Engineer: The target is a DUF6455 domain-containing protein from Roseobacteraceae, possibly just one domain of it.

Target sequence: MKDIVTGRPPMLGPETDHYWLVQRMAKATGVDLVRAWDAGMLSSEDWAGVVTRCRGCTWTEGCGRWLDAAEGEPRGLPTPCVNRERLQRIKDALDPEAGEQTS

Starting nanobody, numbered sequentially: QVQLQESGGGLVQPGGSLRLSCAASGSISSGNSMGWYRQTPGNQRELVATIYSRGLPRYADSLKGRFTISRENAENTVYLQMNSLKPEDTAIYYCKYRDLALGEPIKSYWGQGTQVTVSS

The two are predicted to dock like this:
């Protein structure tokens, strides 16, 4: 990945690296992506969007350090994660008694 | 909007069986869950069972395999098979639909409830 800054959005990071960062983040924060996929809550497009969003993240080095420091019990999602709201939403969807909103 | 139509409740003797049905209609999302909750007077609704659009049933721990949830996707209908019924299963049973489509807040819809009475 070339890191070119020209006043346009940065190029996306490597897909494989960010695929694993998403998996590590989900594990560290207690988001069961396998169950969400099996339950039909993630389309292929939803999943691709999560990975692509991570590939555009400007906090990748901080994310890696945060994940390396992760300890046994799941933590809350870190504020700088570009997927924070999406991952929390998936976590809430897997809890049948999680709070709901009326539109 | 989603509308829910429940059926199958009634009076049954202890040890008997009932099958509840709930059909969902309206704006049905591909990512959803449907389930059953029950309520006795003076208590909060409690989870009985849920099932996601792709399957994967989930049950309240206390029911220990007496109840089985299933769904028929073609008609967006969920069923609750209740076997070996006991008087403590007497309650109003409510169908619940949860719209789980990502990118939107979770929205829930409740049915009107159907009475199940287990008595001699």

Analyst: All structures and binding outcomes here are computed predictions, not measurements.

Engineer: The first trial is Lys96Asn, in the binder's CDR3. Is binding up, down or flat?

Analyst: Predicted down. Lys96 forms a salt bridge with the target's Glu100, and the variant has no reliable pose. Short, neutral asparagine probably cannot replace that charge pairing.

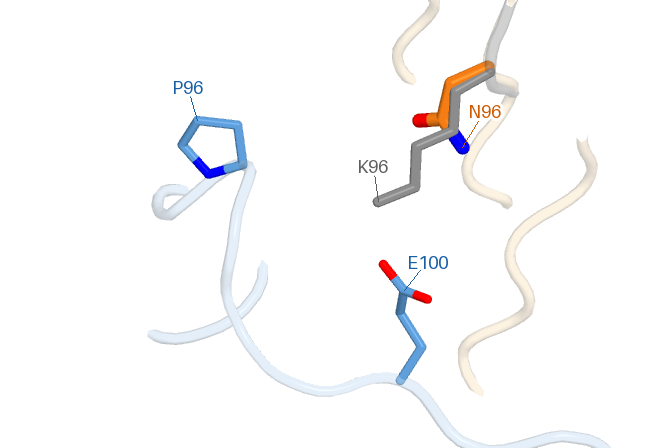
Lys96Asn overlaid on the earlier pose near target Pro96 and Glu100, with the old side chain gray, the new one orange and target residues blue. The close-ups each come from a single predicted structure, whose polar contacts are dashed; the discussion ignores those that don't recur across predictions.

Engineer: With Tyr52Glu in CDR2 and Arg98Gly in CDR3, does it hold on as well as before?

Analyst: No, it is predicted to hold less well. Tyr52 rests against target Ala39 and Met41 and hydrogen-bonds to Leu94's backbone. Arg98 bonds to the target backbone at Asp92, Ala93 and Asp95. The variant finds no dependable placement, and either edit could be responsible.

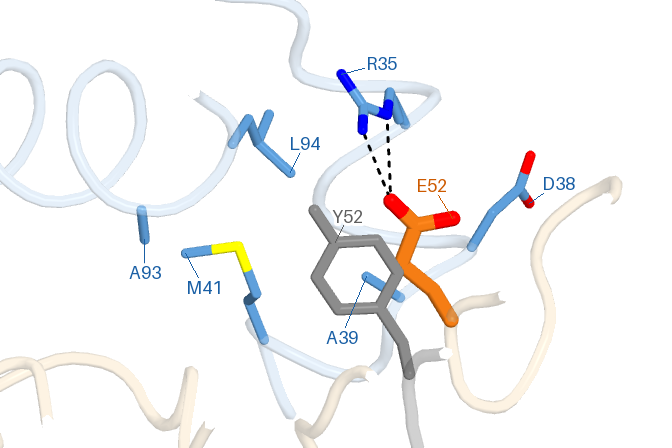
Tyr52Glu beside target Ala39, Met41 and Leu94.

Engineer: Does Pro105Gly, in CDR3, gain or lose affinity?

Analyst: It loses predicted affinity. Pro105 lies against target Gln101, while the glycine version cannot be placed with confidence. Swapping rigid proline for flexible glycine may loosen the loop.

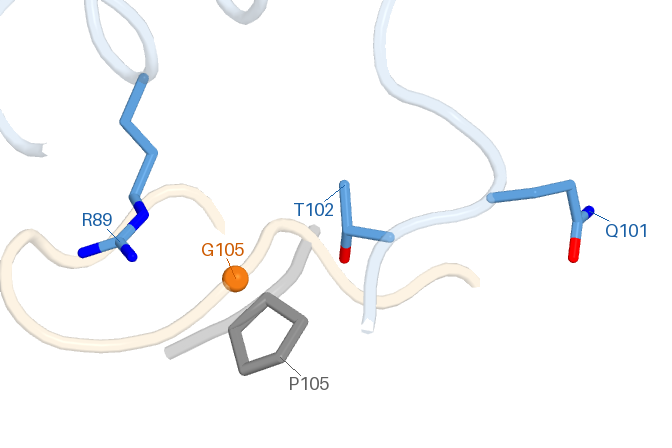
Pro105Gly near target Arg89, Gln101 and Thr102.

Engineer: If I introduce Tyr52Ala and Leu56Pro in CDR2, does binding go down?

Analyst: Yes, modelled binding drops. Alanine removes the ring that covers target Ala39 and Met41, and proline replaces a leucine touching Asp38 and Ala39 while constraining the backbone. Either might explain why no clear pose emerges.

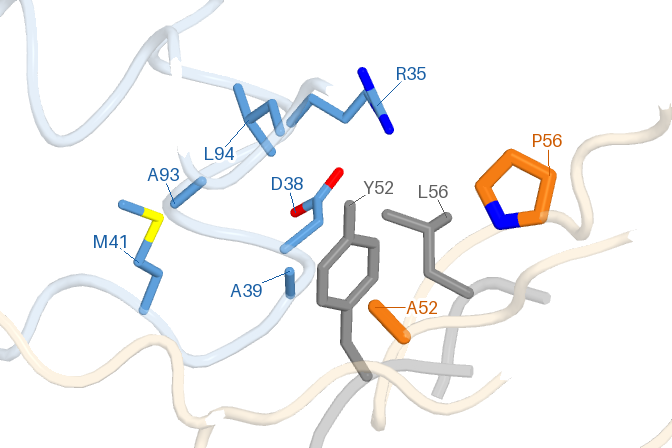
Tyr52Ala and Leu56Pro with target Asp38, Ala39 and Met41.

Engineer: And Tyr52Arg with Leu56Phe: up, down or flat?

Analyst: Down in the prediction, again with an uncertain pose. These side chains are large, so bulk alone seems insufficient. Every replacement of Tyr52 so far removes an aromatic ring from a largely nonpolar patch, though always alongside another edit.

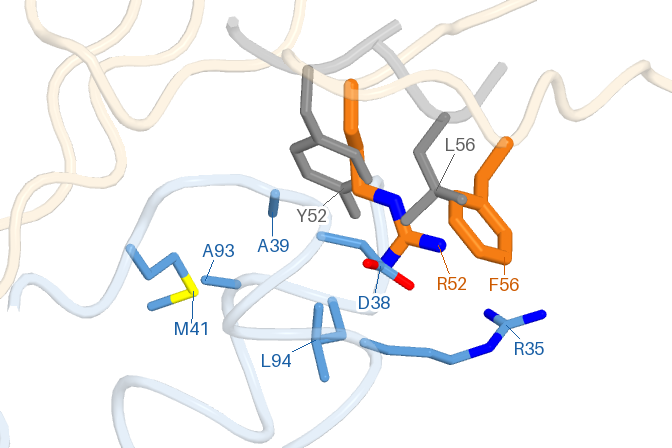
Tyr52Arg and Leu56Phe near target Ala39, Met41 and Leu94.

Engineer: Does it hold on as well with Arg98Ile and Ile106Arg in CDR3?

Analyst: No, the expected hold is weaker, with no trustworthy pose. Isoleucine cannot make Arg98's side-chain hydrogen bonds. Ile106 sits against target Arg89, Asp92 and Ala93, so arginine there could be repelled by Arg89.

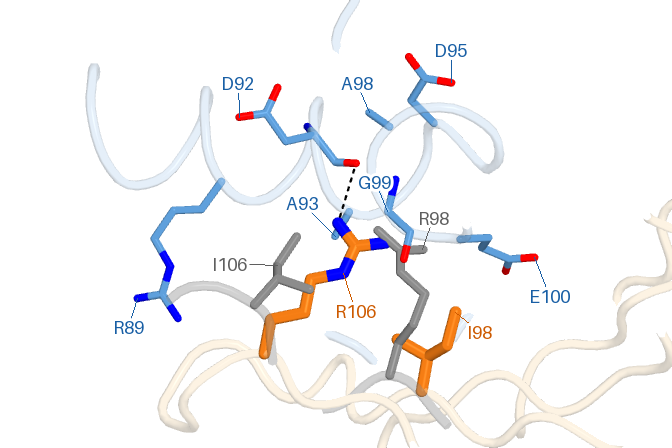
Arg98Ile and Ile106Arg near target Arg89, Asp92, Ala93 and Asp95.

Engineer: Do Leu102Lys and Ile106Leu, both in CDR3, gain or lose affinity?

Analyst: They lose predicted affinity, and the pose is unresolved. Leu102 nestles against target Asp46, Arg89 and Ile90. Lysine might pair with the aspartate but suits the other two poorly, while leucine at 106 changes the shape presented to the helix.

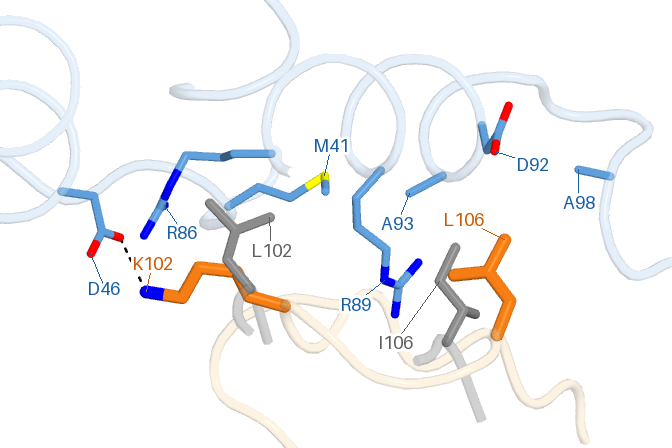
Leu102Lys and Ile106Leu near target Asp46, Arg89, Asp92 and Ala93.

Engineer: If I introduce Pro57Ala in CDR2 and Glu104Arg in CDR3, does binding go down?

Analyst: No, predicted binding goes up, and this becomes the parent sequence. Position 57 makes no lasting target contact either way, and 104 keeps its backbone hydrogen bond to target Arg89, so their own contacts don't explain it. Elsewhere, binder Tyr52 adds packing on Leu94 and a bond to Ala93's backbone, and Thr50 meets Pro96, while Leu56 leaves Asp38. CDR2 may be settling differently.

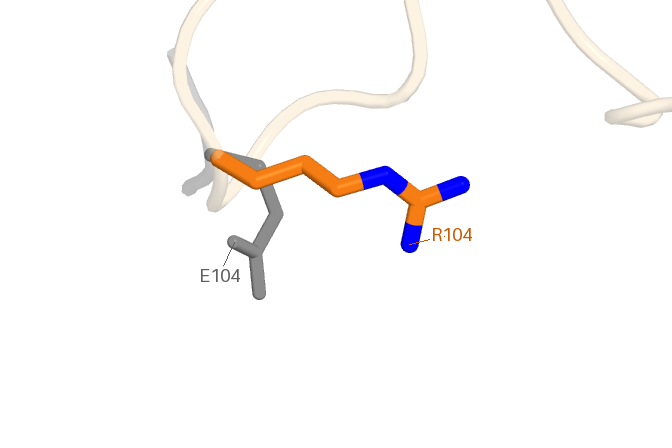
Glu104Arg, with no target residue close enough to draw.

Engineer: Next are Thr50Lys in CDR2 and Arg98Tyr in CDR3. Up, down or flat?

Analyst: Sharply down in the prediction, without a credible pose. Small Thr50 touches target Pro96, where lysine may be too long. Tyrosine gives up the salt bridge Arg98 now makes with target Glu100. This trial cannot separate the two.

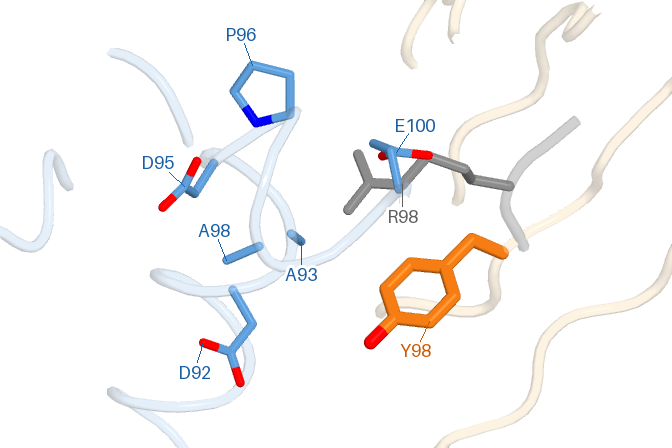
Arg98Tyr near target Asp92, Ala93, Pro96 and Glu100.

Engineer: With Gly31Trp in CDR1 and Lys96Tyr in CDR3, does it hold on as well?

Analyst: No, the modelled hold is far weaker, and placement is unreliable. Gly31 only grazes target Met41, and tryptophan may crowd that spot. Tyrosine, like asparagine earlier, removes the charge that pairs Lys96 with target Glu100.

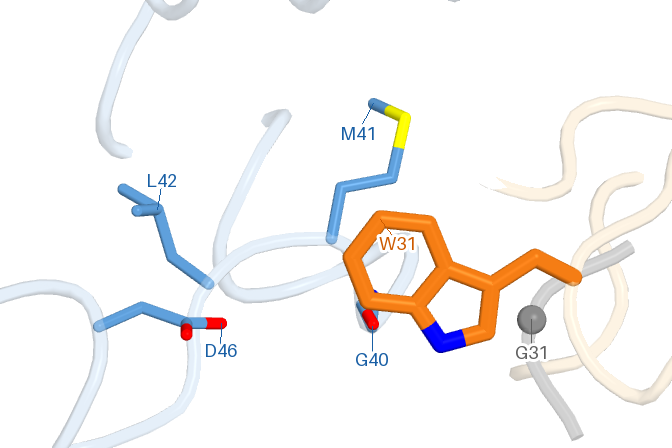
Gly31Trp near target Gly40, Met41 and Asp46.

Engineer: Do Arg54Phe in CDR2 and Arg98Asn in CDR3 gain or lose affinity?

Analyst: They lose a great deal of predicted affinity, leaving no convincing pose. Arg54 hydrogen-bonds to the target's Trp37 backbone and lies along Asp38, Ala39 and Gly40. Phenylalanine's ring cannot donate that bond, and asparagine may be too short to cover target Pro96 and Glu100 as Arg98 does.

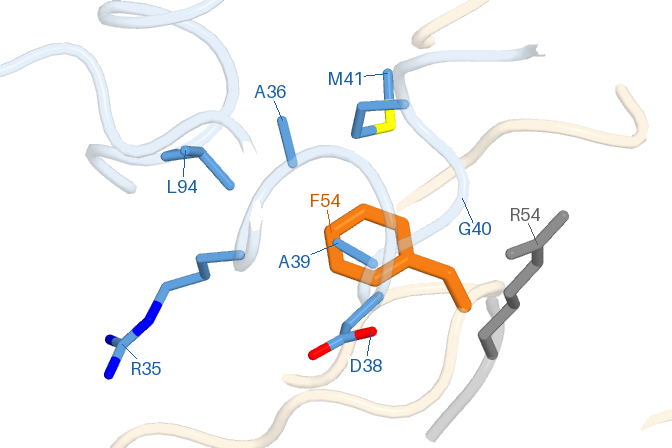
Arg54Phe overlaid on the earlier pose near target Asp38, Ala39 and Gly40.

Engineer: If I introduce Arg54Lys in CDR2 and Leu102Val in CDR3, does binding go down?

Analyst: No, computed binding holds about steady, and the parent sequence stays. Lysine keeps contact with target Ala39 and Gly40 but loses Trp37 and Asp38. Valine merely brushes Arg89, giving up Asp46 and Ile90. Those lost contacts seem dispensable here.

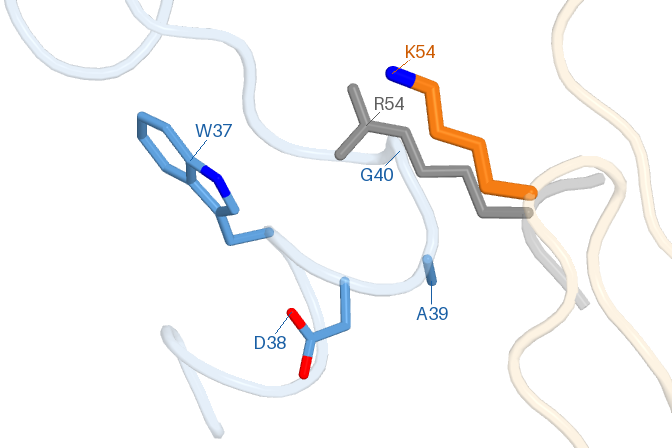
Arg54Lys beside target Trp37, Asp38, Ala39 and Gly40.

Engineer: What about Gly31Lys in CDR1 with Arg98Tyr in CDR3: up, down or flat?

Analyst: Predicted up, and both edits enter the parent sequence. Where glycine hardly reached, Lys31 lies against target Met41 and forms a salt bridge with Asp46. Tyr98 trades arginine's hydrogen bonds and salt bridge for packing on target Pro96, Glu97 and Glu100. Binder Ile106 gains contact with Pro96 and Gly99, while Tyr37, Leu47 and Thr50 let go of Pro96.

Neither edit earns sole credit, but Arg98Tyr's earlier poor showing evidently depends on its partner, Thr50Lys, or on lacking Lys31.

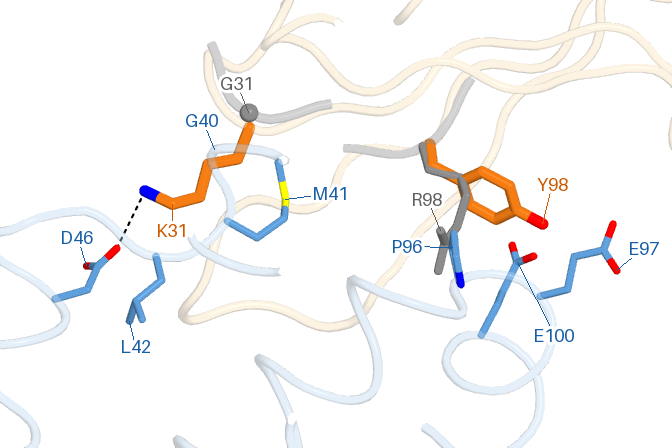
Gly31Lys and Arg98Tyr with target Met41, Asp46, Pro96, Glu97 and Glu100.

Engineer: Does it hold on as well with Leu100Ile and Ser108Arg in CDR3?

Analyst: No, it is predicted to hold far less well. Isoleucine still touches target Met41 and Ala93 but lacks Leu100's backbone hydrogen bond to Arg89. Arg108 abandons serine's bonds to target Glu100 for contacts with Ala98 and Gly99. The pose shifts, and binder Lys31 and Tyr52 come off Met41.

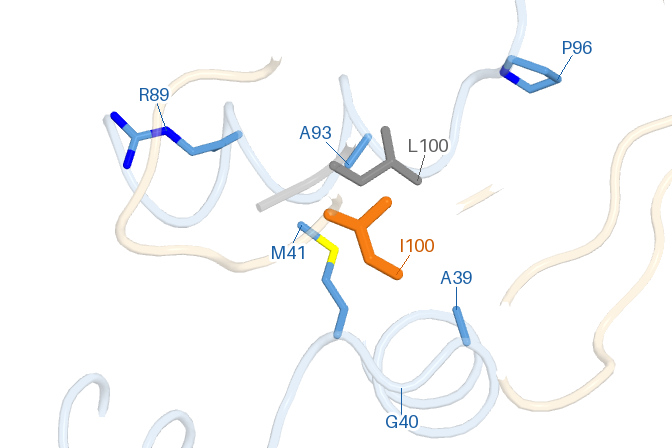
Leu100Ile near target Met41, Arg89 and Ala93.

Engineer: Does Leu100Ile with Gly103Thr, also in CDR3, gain or lose affinity?

Analyst: It loses heavily in predicted affinity. Thr103 only skims target Arg86 and Arg89, where glycine had no stable contact. Again position 100 loses its bond to Arg89, and Lys31 and Tyr52 leave Met41. The repetition suggests that isoleucine's branching near the backbone disturbs the loop, though that edit is never tried alone.

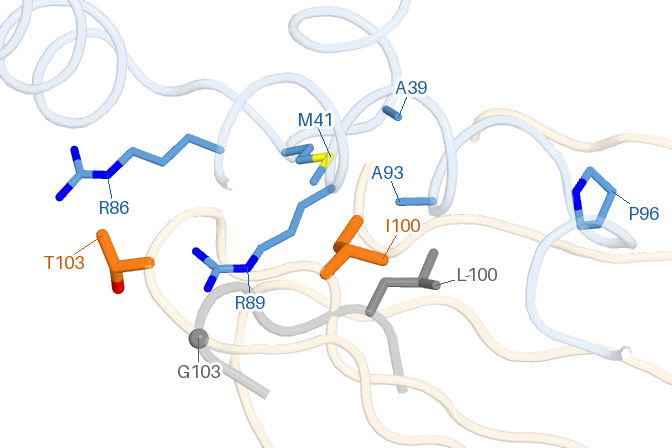
Leu100Ile and Gly103Thr near target Met41, Arg86, Arg89 and Ala93.

Engineer: If I introduce Ser53Ile in CDR2, does binding go down?

Analyst: No, predicted binding rises, making this the parent sequence. Serine scarcely meets target Ala39 and Met41, whereas isoleucine settles against Gly40. That loop glycine has no side chain, which probably leaves room for a larger nonpolar group. Binder Tyr98 also gains a hydrogen bond to the target's Glu97 backbone.

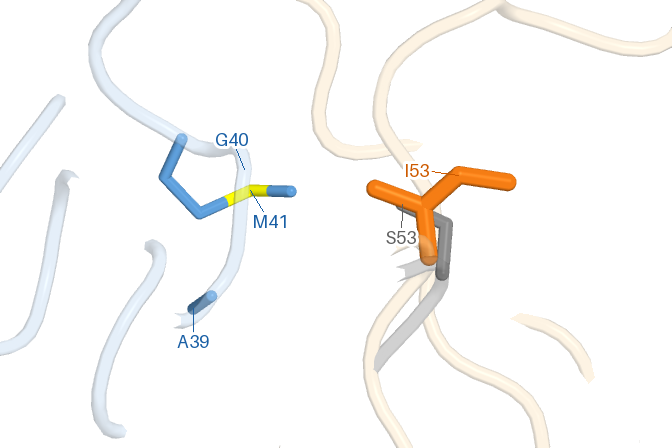
Ser53Ile beside target Ala39, Gly40 and Met41.

Engineer: And Arg58Val in CDR2: up, down or flat?

Analyst: Down in the prediction, so it is not kept. Arg58 has no persistent target contact in the parent sequence, while valine touches target Pro96. However, binder Tyr98 loses its Glu97 bond and Glu100 packing, and Ile106 leaves Gly99. The new contacts may come at the expense of CDR3's fit.

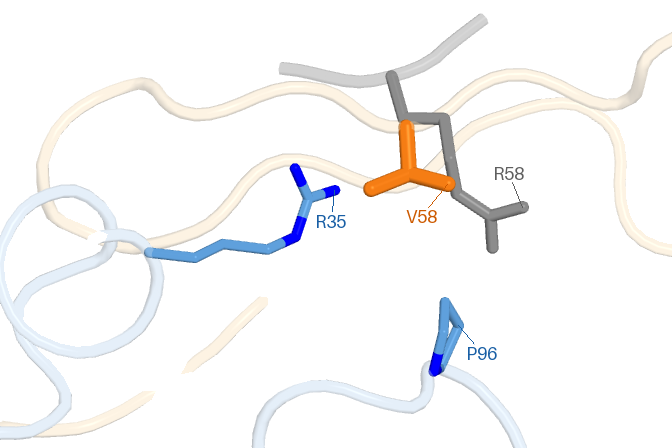
Arg58Val near target Arg35 and Pro96.

Engineer: Which design is best overall?

Analyst: The one carrying Gly31Lys, Ser53Ile, Pro57Ala, Arg98Tyr and Glu104Arg. It is predicted to bind far better than the start, with a confidently modelled interface.

Final sequence: QVQLQESGGGLVQPGGSLRLSCAASGSISSKNSMGWYRQTPGNQRELVATIYIRGLARYADSLKGRFTISRENAENTVYLQMNSLKPEDTAIYYCKYYDLALGRPIKSYWGQGTQVTVSS

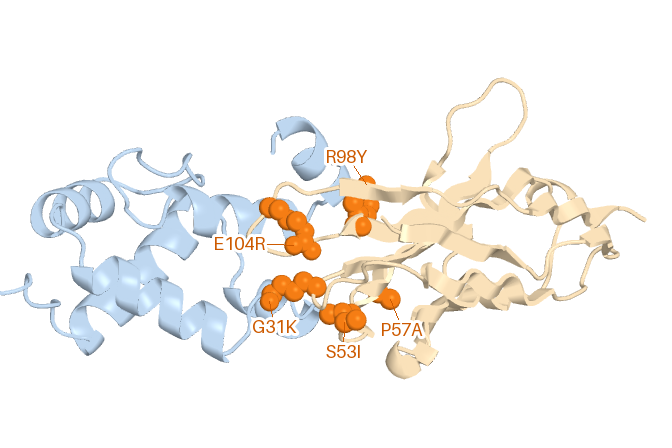
The final complex, with the target pale blue, the binder pale orange and side chains that differ from the start as orange spheres.

Engineer: So what does this target want from a binder?

Analyst: The predictions favor covering two patches. Around target Ala39, Gly40 and Met41, they favor aromatic Tyr52, which also bonds to the backbone of Ala93 and Leu94, and nonpolar Ile53 and Leu56. They accept a long, basic side chain at 54, and favor Lys31 reaching across Met41 to Asp46.

Along the target's helical stretch from Arg86 to Glu100, they favor Tyr98 over Pro96, nonpolar packing from Leu100, Leu102 and Ile106, and small, polar Ser108 bonding to Glu100. The binder's backbone at 100, 101 and 104 should stay placed to hydrogen-bond with Arg89.

They disfavor Lys96Asn, Pro105Gly and Arg58Val, each tried alone, even though none of those positions is a steady contact in the final model. Paired edits also argue, less directly, against replacing Tyr52, putting isoleucine at 100, or adding positive charge at 50, 102, 106 or 108.